# Substitutions in a minibinder against MoaE

The target is molybdenum cofactor biosynthesis protein MoaE from a Candidatus Bathyarchaeota archaeon.

Target sequence: MKVKISDKLDDLNSLLNEIKETSTDIGAIIIFVGSVRGLGRDGERVLRLEYEAYEGVVEKTLEKIISDLKDKYGIIDAIVEHKIGPAHVGEDTVYALVASRHREEGFKSLIELIERLKHEVPIWKREVTEKGSYWIKST

Starting binder sequence: SSLLTDEEVREELKEIDEFFDNAKKIVREMIPSSSPEAQEKLRRILEKLEEAQRAFKKDVRRQRRPQ

Computed backbone of the complex, before any changes:
């Protein structure tokens, strides 16, 4: 497994190649890409998001989540990368990749991974709009 | 820009508390097995989580619809 928070995401094609090398039994890879949308709450124009997180805590939490998903769904591996600092409209902020033998457990696992990332992992953001800013939980 | 009802404020505050209380629990559980230097950093992270939690709650309360 690979878990990383950084001011810059690794190249997505490189991550795809990395997870493919973990096993010859992979029959499906499911990928989630999170990006900054141009309209925020109430339709205001978003200028940027500013992500905050604490190293060590986030990685440990995500590693536990991925380990739980391996036990629950029998997935082969997962990669999660999340950006910290400023992210402008159209930029990618999270890559989550799940490799599995078959697509069904891959989809189920990715859905749960994203929900747990949103609710259990201590990453939060400040949405900066034309009219001001406010704090938002991750996603 | 829409304002929140009293019920919506209560629900948002509950979700914020659940999120940050869980994050603080995770950090507290890491401390006993950590080096003295890492323990210091983790205790500072706890303080920052408390500050962030207060800031989120203040922001939600600022959005309350007048009664």
């Amino acid at each position: 497994m690979k878990v990383k928070i950084s001011d810059k995401l690794d190249d997505l094609n490189s991550l795809l190649n990395e997870i493919k090398e973990t096993s010859t039994d992979i029959g499906a890879i499911i990928i989630f890409v999170g990006s900054v949308r141009g309209l925020g709450r109430d339709g205001e124009r978003v200028l940027r998001l500013e992500y905050e997180a604490y190293e060590g805590v986030v990685e440990k939490t995500l590693e536990k989540i991925i380990s739980d998903l391996k036990d629950k769904y029998g997935i082969i591996d997962a990669i999660v990368e999340h950006k910290i600092g400023p992210a402008h409209v159209g930029e990618d902020t999270v890559y989550a990749l799940v490799a599995s033998r078959h697509r069904e457990e891959g989809f189920k696992s990715l859905i749960e991974l994203i929900e747990r990332l949103k609710h259990e992992v201590p990453i939060w953001k400040r949405e900066v709009t034309e009219k001001g800013s406010y704090w938002i939980k991750s996603t | 820009s829409s304002l929140l009802t009293d019920e919506e404020v209560r629900e948002e505050l509950k979700e914020i508390d659940e999120f940050f209380d869980n994050a603080k629990k995770i950090v507290r559980e890491m401390i006993p097995s950590s080096s003295p230097e890492a323990q210091e950093k983790l205790r500072r992270i706890l303080e920052k989580l408390e500050e962030a939690q207060r800031a989120f709650k203040k922001d939600v309360r600022r959005q309350r619809r007048p009664q």

All structures and binding outcomes here are computed predictions, with no experimental measurements behind them.

## L to F at position 42 and I to L at position 45

Both substitutions lie in helix 2 of the starting binder, whose placement on the target is too uncertain to assign contacts. Engineered into this first baseline, the pair loosens predicted binding. The variant also lacks a reliable placement, so contacts cannot explain the decline, and both substitutions are dropped.

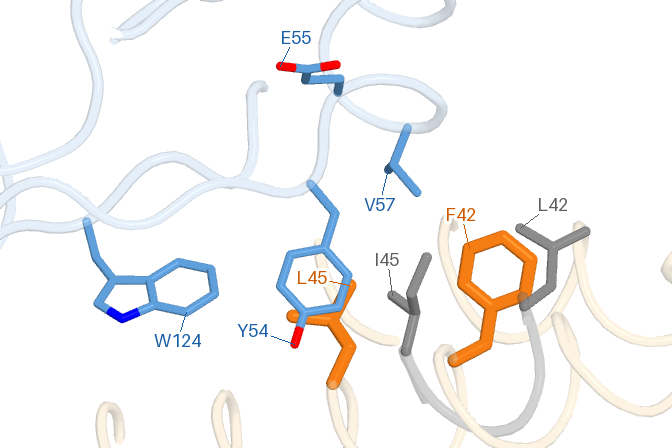
Binder L to F at position 42 and I to L at position 45 are shown with target Y54, E55, V57 and W124, with old side chains gray, new ones orange and target residues blue. Dashes in these pictures mark polar contacts in a single prediction; the discussion ignores those that don't recur across predictions.

## F to M at position 56

Binder F56, in helix 2, likewise has no assignable contacts. Our model suggests that M here enhances recognition of the target. The binder now docks convincingly, with M56 against target W124, W135, I136 and K137. A flexible side chain may fit this strand surface better than a rigid ring. The variant becomes the baseline.

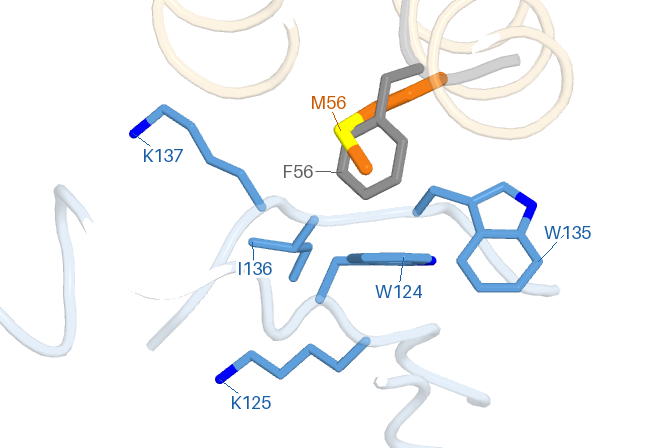
Binder F to M at position 56 is shown with target W124, W135, I136 and K137.

## F to W at position 20 and A to M at position 52

Binder F20 in helix 1 and A52 in helix 2 both rest on target W124. With these substitutions, the predicted association seems to improve. W20 keeps that contact, and M52 touches both W124 and target W135. Binder E12 gains a salt bridge to target K137, while binder F19 trades target V121 for S138. The larger side chains probably cover the tryptophans more fully, although neither can be credited alone. Both are carried forward.

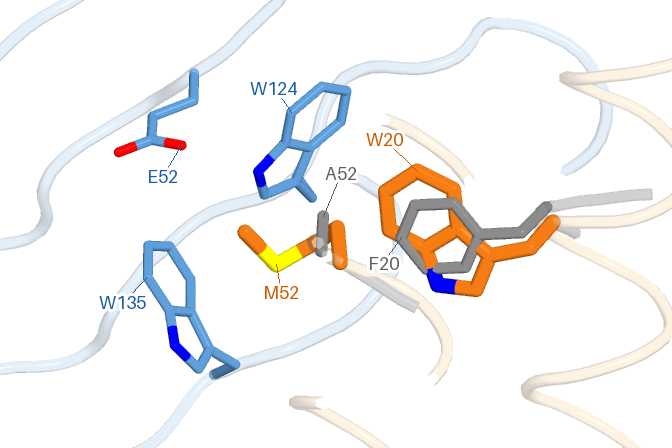
Binder F to W at position 20 and A to M at position 52 are shown with target E52, W124 and W135.

## A to L at position 23

Binder A23, in helix 1, lies against P122 in a target loop. Introduced into the baseline, L sharply loosens predicted binding. No dependable bound arrangement remains, suggesting that the helix approaches the proline too closely to admit a larger side chain. A23 stays.

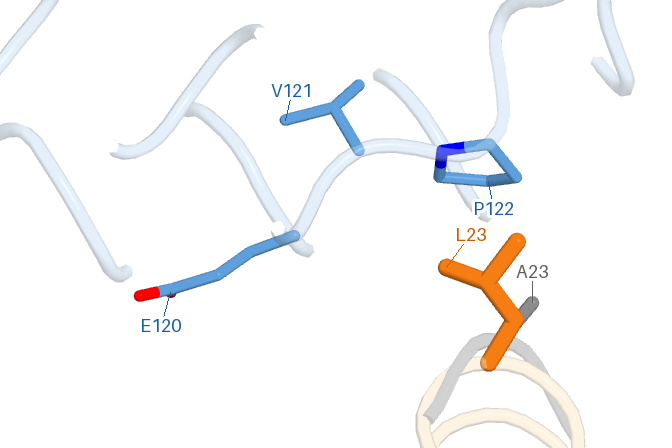
Binder A to L at position 23 is shown with target E120, V121 and P122.

## F to I at position 19

Binder F19, in helix 1, contacts target P122, K137 and S138. Our model suggests that I here severely hinders recognition. The binder's placement becomes uncertain. A shorter, branched aliphatic side chain probably cannot reproduce the ring's flat contact with the proline and the lysine stem, and F19 is retained.

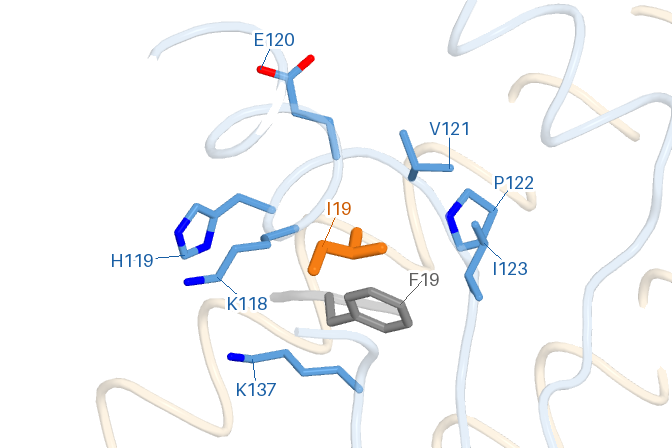
Binder F to I at position 19 is shown with target residues K118 to I123 and K137.

## D to Q at position 59

Binder D59, in helix 2, only grazes target Y134 and W135. With Q, the predicted association seems to improve. Q59 packs against both rings and hydrogen-bonds to the W135 backbone, plausibly because its longer, neutral side chain can reach the strand. Elsewhere, binder I26 gains contact with target T61, and binder Q63 loses a hydrogen bond to target R41. Q59 joins the baseline.

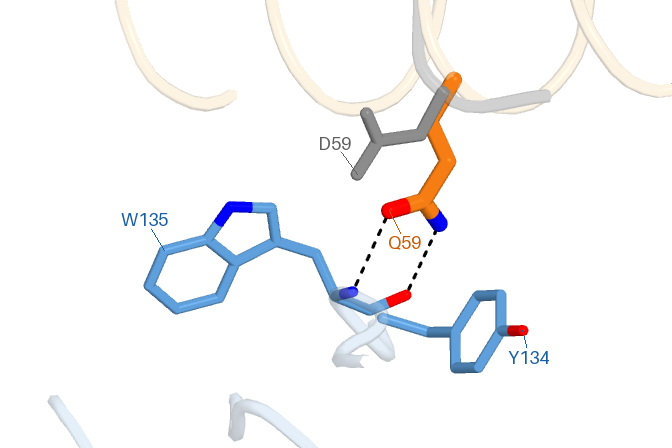
Binder D to Q at position 59 is shown with target Y134 and W135.

## I to T at position 26

Binder I26, in helix 1, leans on target T61 and P122. Engineered into the baseline, T roughly preserves predicted binding. The smaller, more polar residue only brushes target V57 and T61, implying that the original packing contributes little. With no clear gain, the baseline keeps I26.

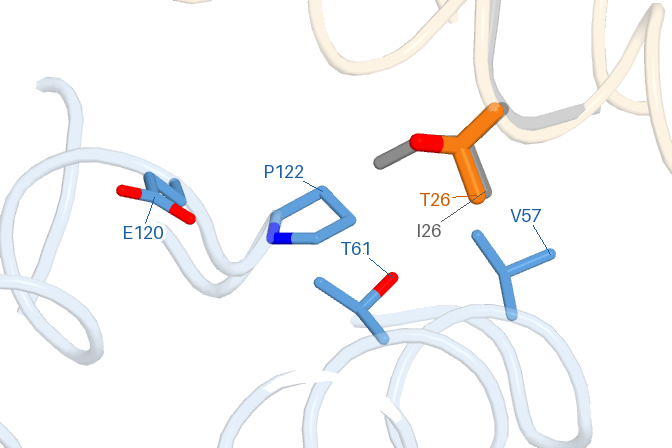
Binder I to T at position 26 is shown with target V57, T61, E120 and P122.

## E to D at position 12 and F to L at position 19

In binder helix 1, E12 forms a salt bridge with target K137, and F19 contacts target P122, K137 and S138. Our model suggests that the pair greatly hinders recognition. The variant has no credible docking. The shorter acid may fall short of the lysine, but the earlier result with I19 suggests that losing the ring could suffice. Neither substitution is kept.

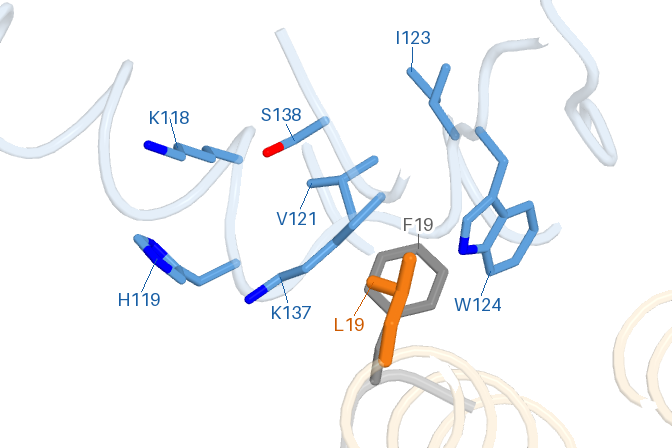
Binder F to L at position 19 is shown with target residues including V121, I123, K137 and S138.

## M to Y at position 30

Binder M30, in helix 1, lies against V57 and K60 on a target helix. With Y, the predicted association seems to deteriorate steeply. The complex no longer has a well-defined arrangement. A rigid phenol may fit poorly where flexible methionine follows the valine and the lysine stem, and M30 remains.

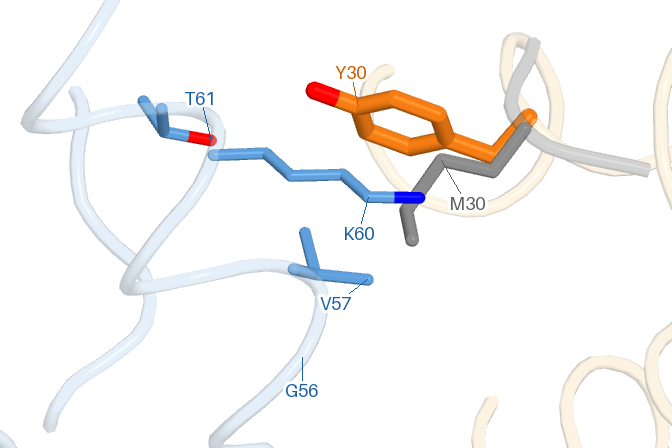
Binder M to Y at position 30 is shown with target G56, V57, K60 and T61.

## M to P at position 30

This variant replaces the same binder methionine, which touches target V57 and K60. Placed in the baseline, P greatly loosens predicted binding. The binder still docks, but P30 makes no consistent target contact. Binder I26 shifts from target T61 to V57, and binder Q63 regains its bond to target R41. Binder M52 and Q59 lose their packing on target W124 and W135, respectively. Proline probably lacks the reach and may distort the helix, so M30 again stays.

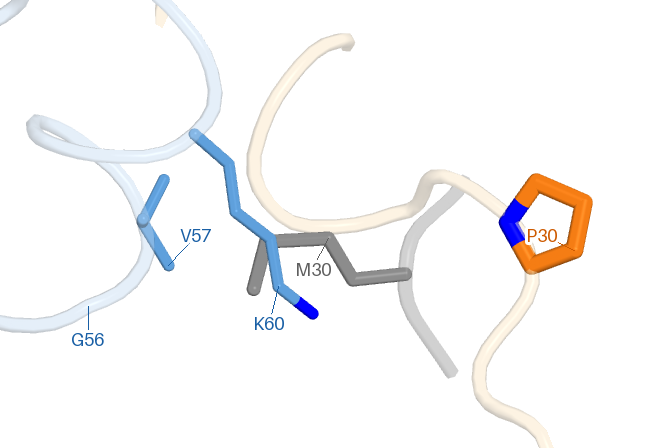
Binder M to P at position 30 is shown with target G56, V57 and K60.

## K to R at position 48 and A to I at position 55

In binder helix 2, K48 rests on target Y54, while A55 has no persistent partner. Our model suggests that these substitutions enhance recognition. R48 keeps Y54 and adds a salt bridge to target E52, and I55 reaches target W135. Binder I26, L49 and Q59 lose packing on target T61, Y54 and W135, respectively. The longer cation and the added nonpolar surface apparently outweigh these losses, though their separate shares are unknown. Both enter the baseline.

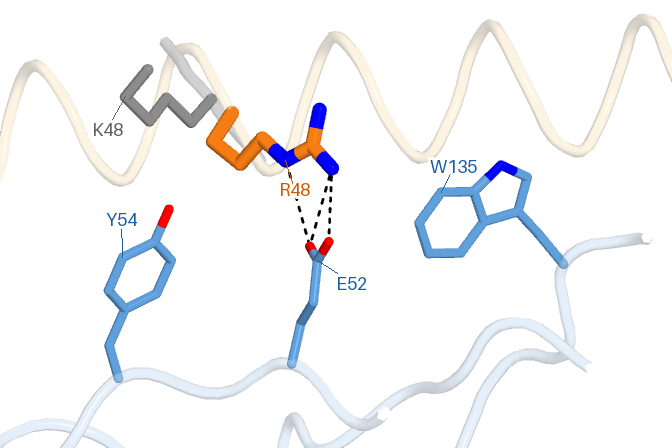
Binder K to R at position 48 is shown with target E52, Y54 and W135.

## S to K at position 2

Binder S2, in the N-terminal loop, makes marginal contact with target D42. With K, the predicted association seems to hold. K2 also only skims D42, perhaps because a mobile terminus cannot hold opposite charges together. The baseline is unchanged.

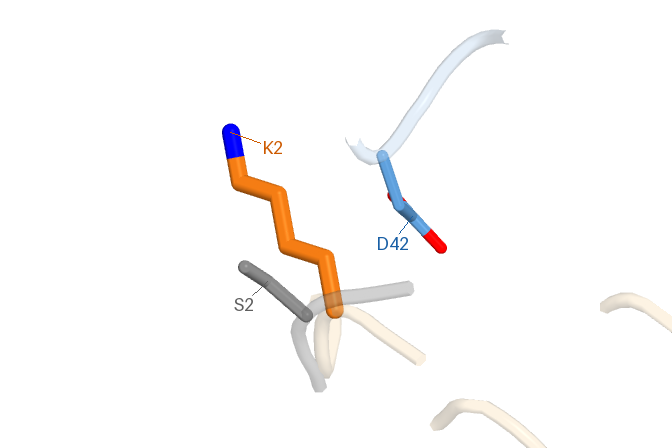
Binder S to K at position 2 is shown with target D42.

## A to M at position 23 and R to M at position 48

Binder A23 sits against target P122, and binder R48 engages target E52 and Y54. Engineered into the baseline, the two methionines drastically loosen predicted binding. No trustworthy placement survives. M23 may crowd the loop, as L23 appears to, while uncharged M48 cannot form the salt bridge. Either could be responsible, and both are discarded.

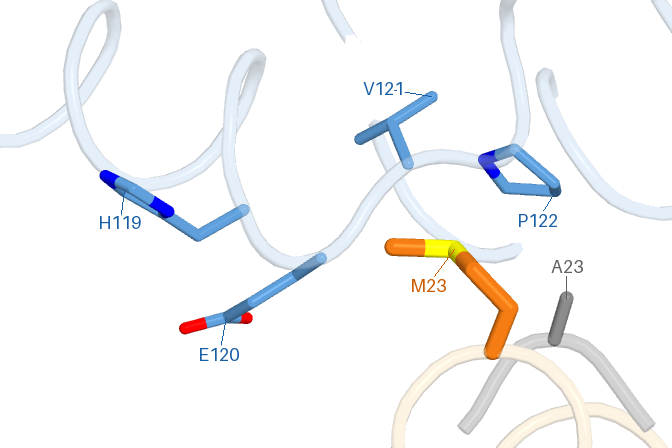
Binder A to M at position 23 is shown with target H119, E120, V121 and P122.

## W to K at position 20 and I to V at position 26

Binder W20 packs against target W124, while binder I26 now only brushes target V57, T61, E120 and P122. Our model suggests that the pair strongly hinders recognition. The binding geometry becomes uncertain. Because an earlier baseline tolerates T26, replacing the ring at position 20 with a charge is the likelier cause. Neither substitution is adopted.

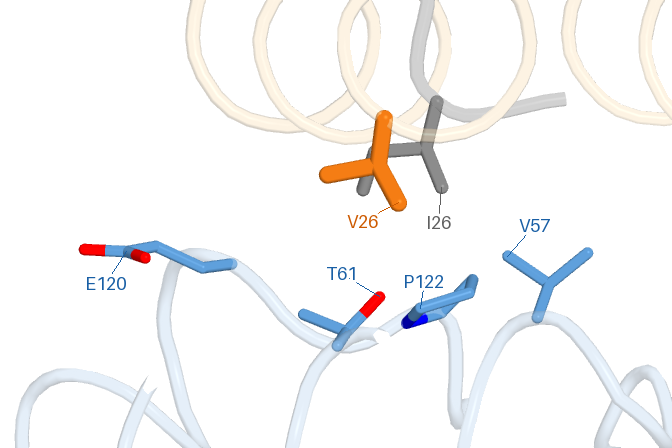
Binder I to V at position 26 is shown with target V57, T61, E120 and P122.

## E to A at position 15 and Q to F at position 59

Binder E15, in helix 1, forms a salt bridge with target K137. Binder Q59 touches target Y134 and hydrogen-bonds to the W135 backbone. With these substitutions, the predicted association seems to deteriorate badly. The variant cannot be placed reliably. Neither new side chain can make its predecessor's polar interaction, which may explain the result, but the two effects are not separated. The baseline stands.

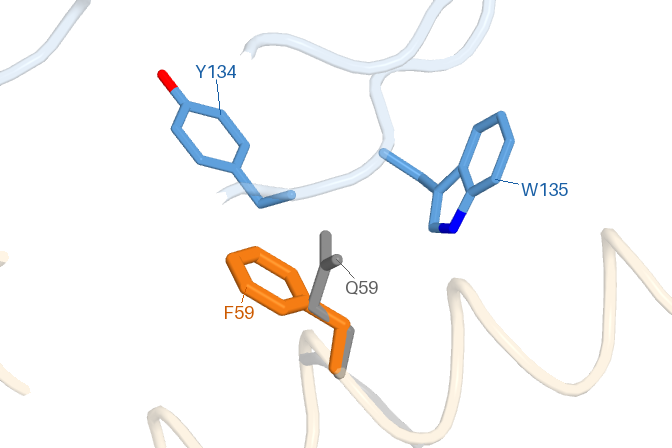
Binder Q to F at position 59 is shown with target Y134 and W135, with the variant laid onto the earlier design's pose.

## W to M at position 20 and N to K at position 22

In binder helix 1, W20 contacts target W124, and N22 hydrogen-bonds to the backbone of target E120. Built into the baseline, the pair greatly loosens predicted binding. A defined complex is lost. Both variants lacking an aromatic residue at position 20 fare poorly, suggesting that the ring matters, although losing the N22 amide could also contribute. Both substitutions are dropped.

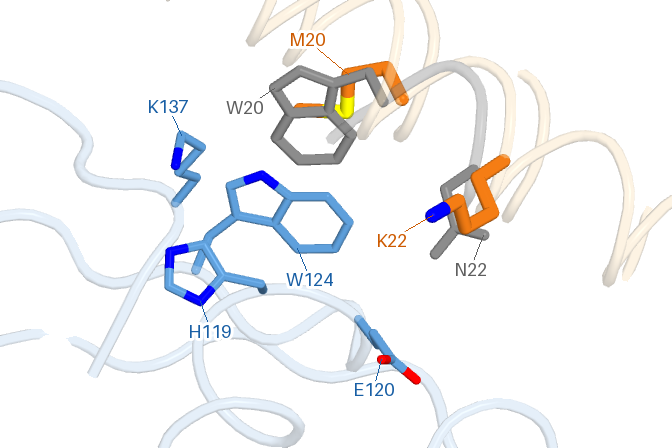
Binder W to M at position 20 and N to K at position 22 are shown with target H119, E120, W124 and K137.

## L to Y at position 49

Binder L49, in helix 2, touches target W124. Our model suggests that Y here enhances recognition. Y49 contacts target Y54, P122 and W124, and binder Q59 recovers its packing on target W135. The larger, flat side chain probably fills the space among the three target rings. This variant becomes the baseline.

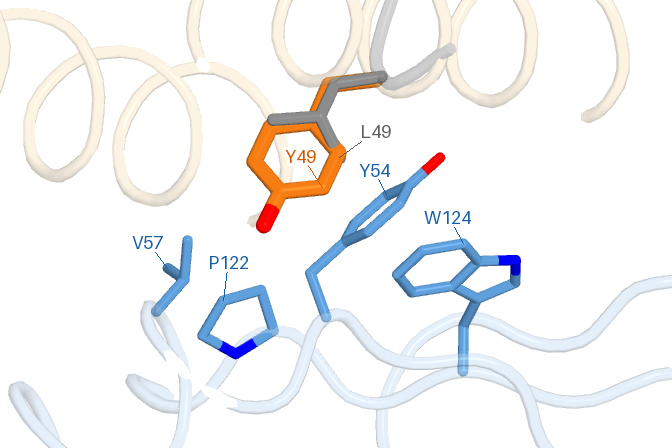
Binder L to Y at position 49 is shown with target Y54, V57, P122 and W124.

## The final design

The Y49 variant is the best overall, with a confidently modelled interface and far better predicted binding than the start. It also carries W20, R48, M52, I55, M56 and Q59.

Final binder sequence: SSLLTDEEVREELKEIDEFWDNAKKIVREMIPSSSPEAQEKLRRILERYEEMQRIMKKQVRRQRRPQ

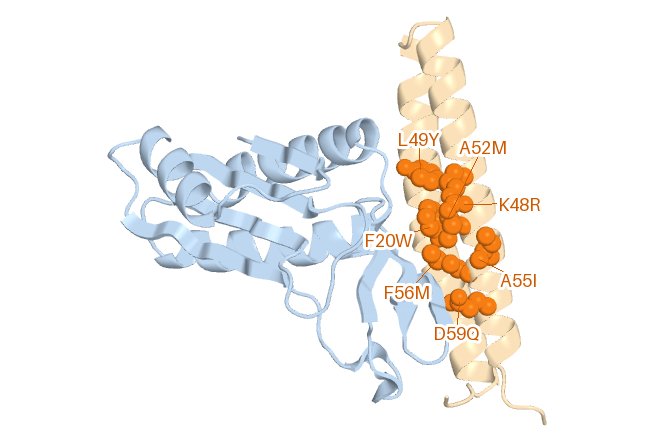
The final complex shows the target in pale blue and the binder in pale orange, with side chains that differ from the start as orange spheres.

## What the predictions favor

The predictions favor broad nonpolar coverage of target Y54, P122, W124 and W135. Binder helix 2 supplies methionines at positions 52 and 56, isoleucines at 45 and 55, and tyrosine at 49. Of these, M56 and Y49 each improve predicted binding as single substitutions. In helix 1, the favored side chains are aromatic at 19 and probably 20, small at 23 against target P122, and flexible and nonpolar at 30 against target V57 and K60.

The favored polar contacts join binder R48 to target E52, binder E15 to target K137, and the binder amides N22 and Q59 to the backbones of target E120 and W135. Only Q59 is tested in isolation. Binder positions 2 and 26 each tolerate a substitution without gain.

The predictions argue against aliphatic replacements for binder F19, bulk at position 23, and tyrosine or proline at position 30. With less certainty, since the evidence comes from paired substitutions, they also disfavor removing the ring at position 20 or the side chains that make these polar contacts.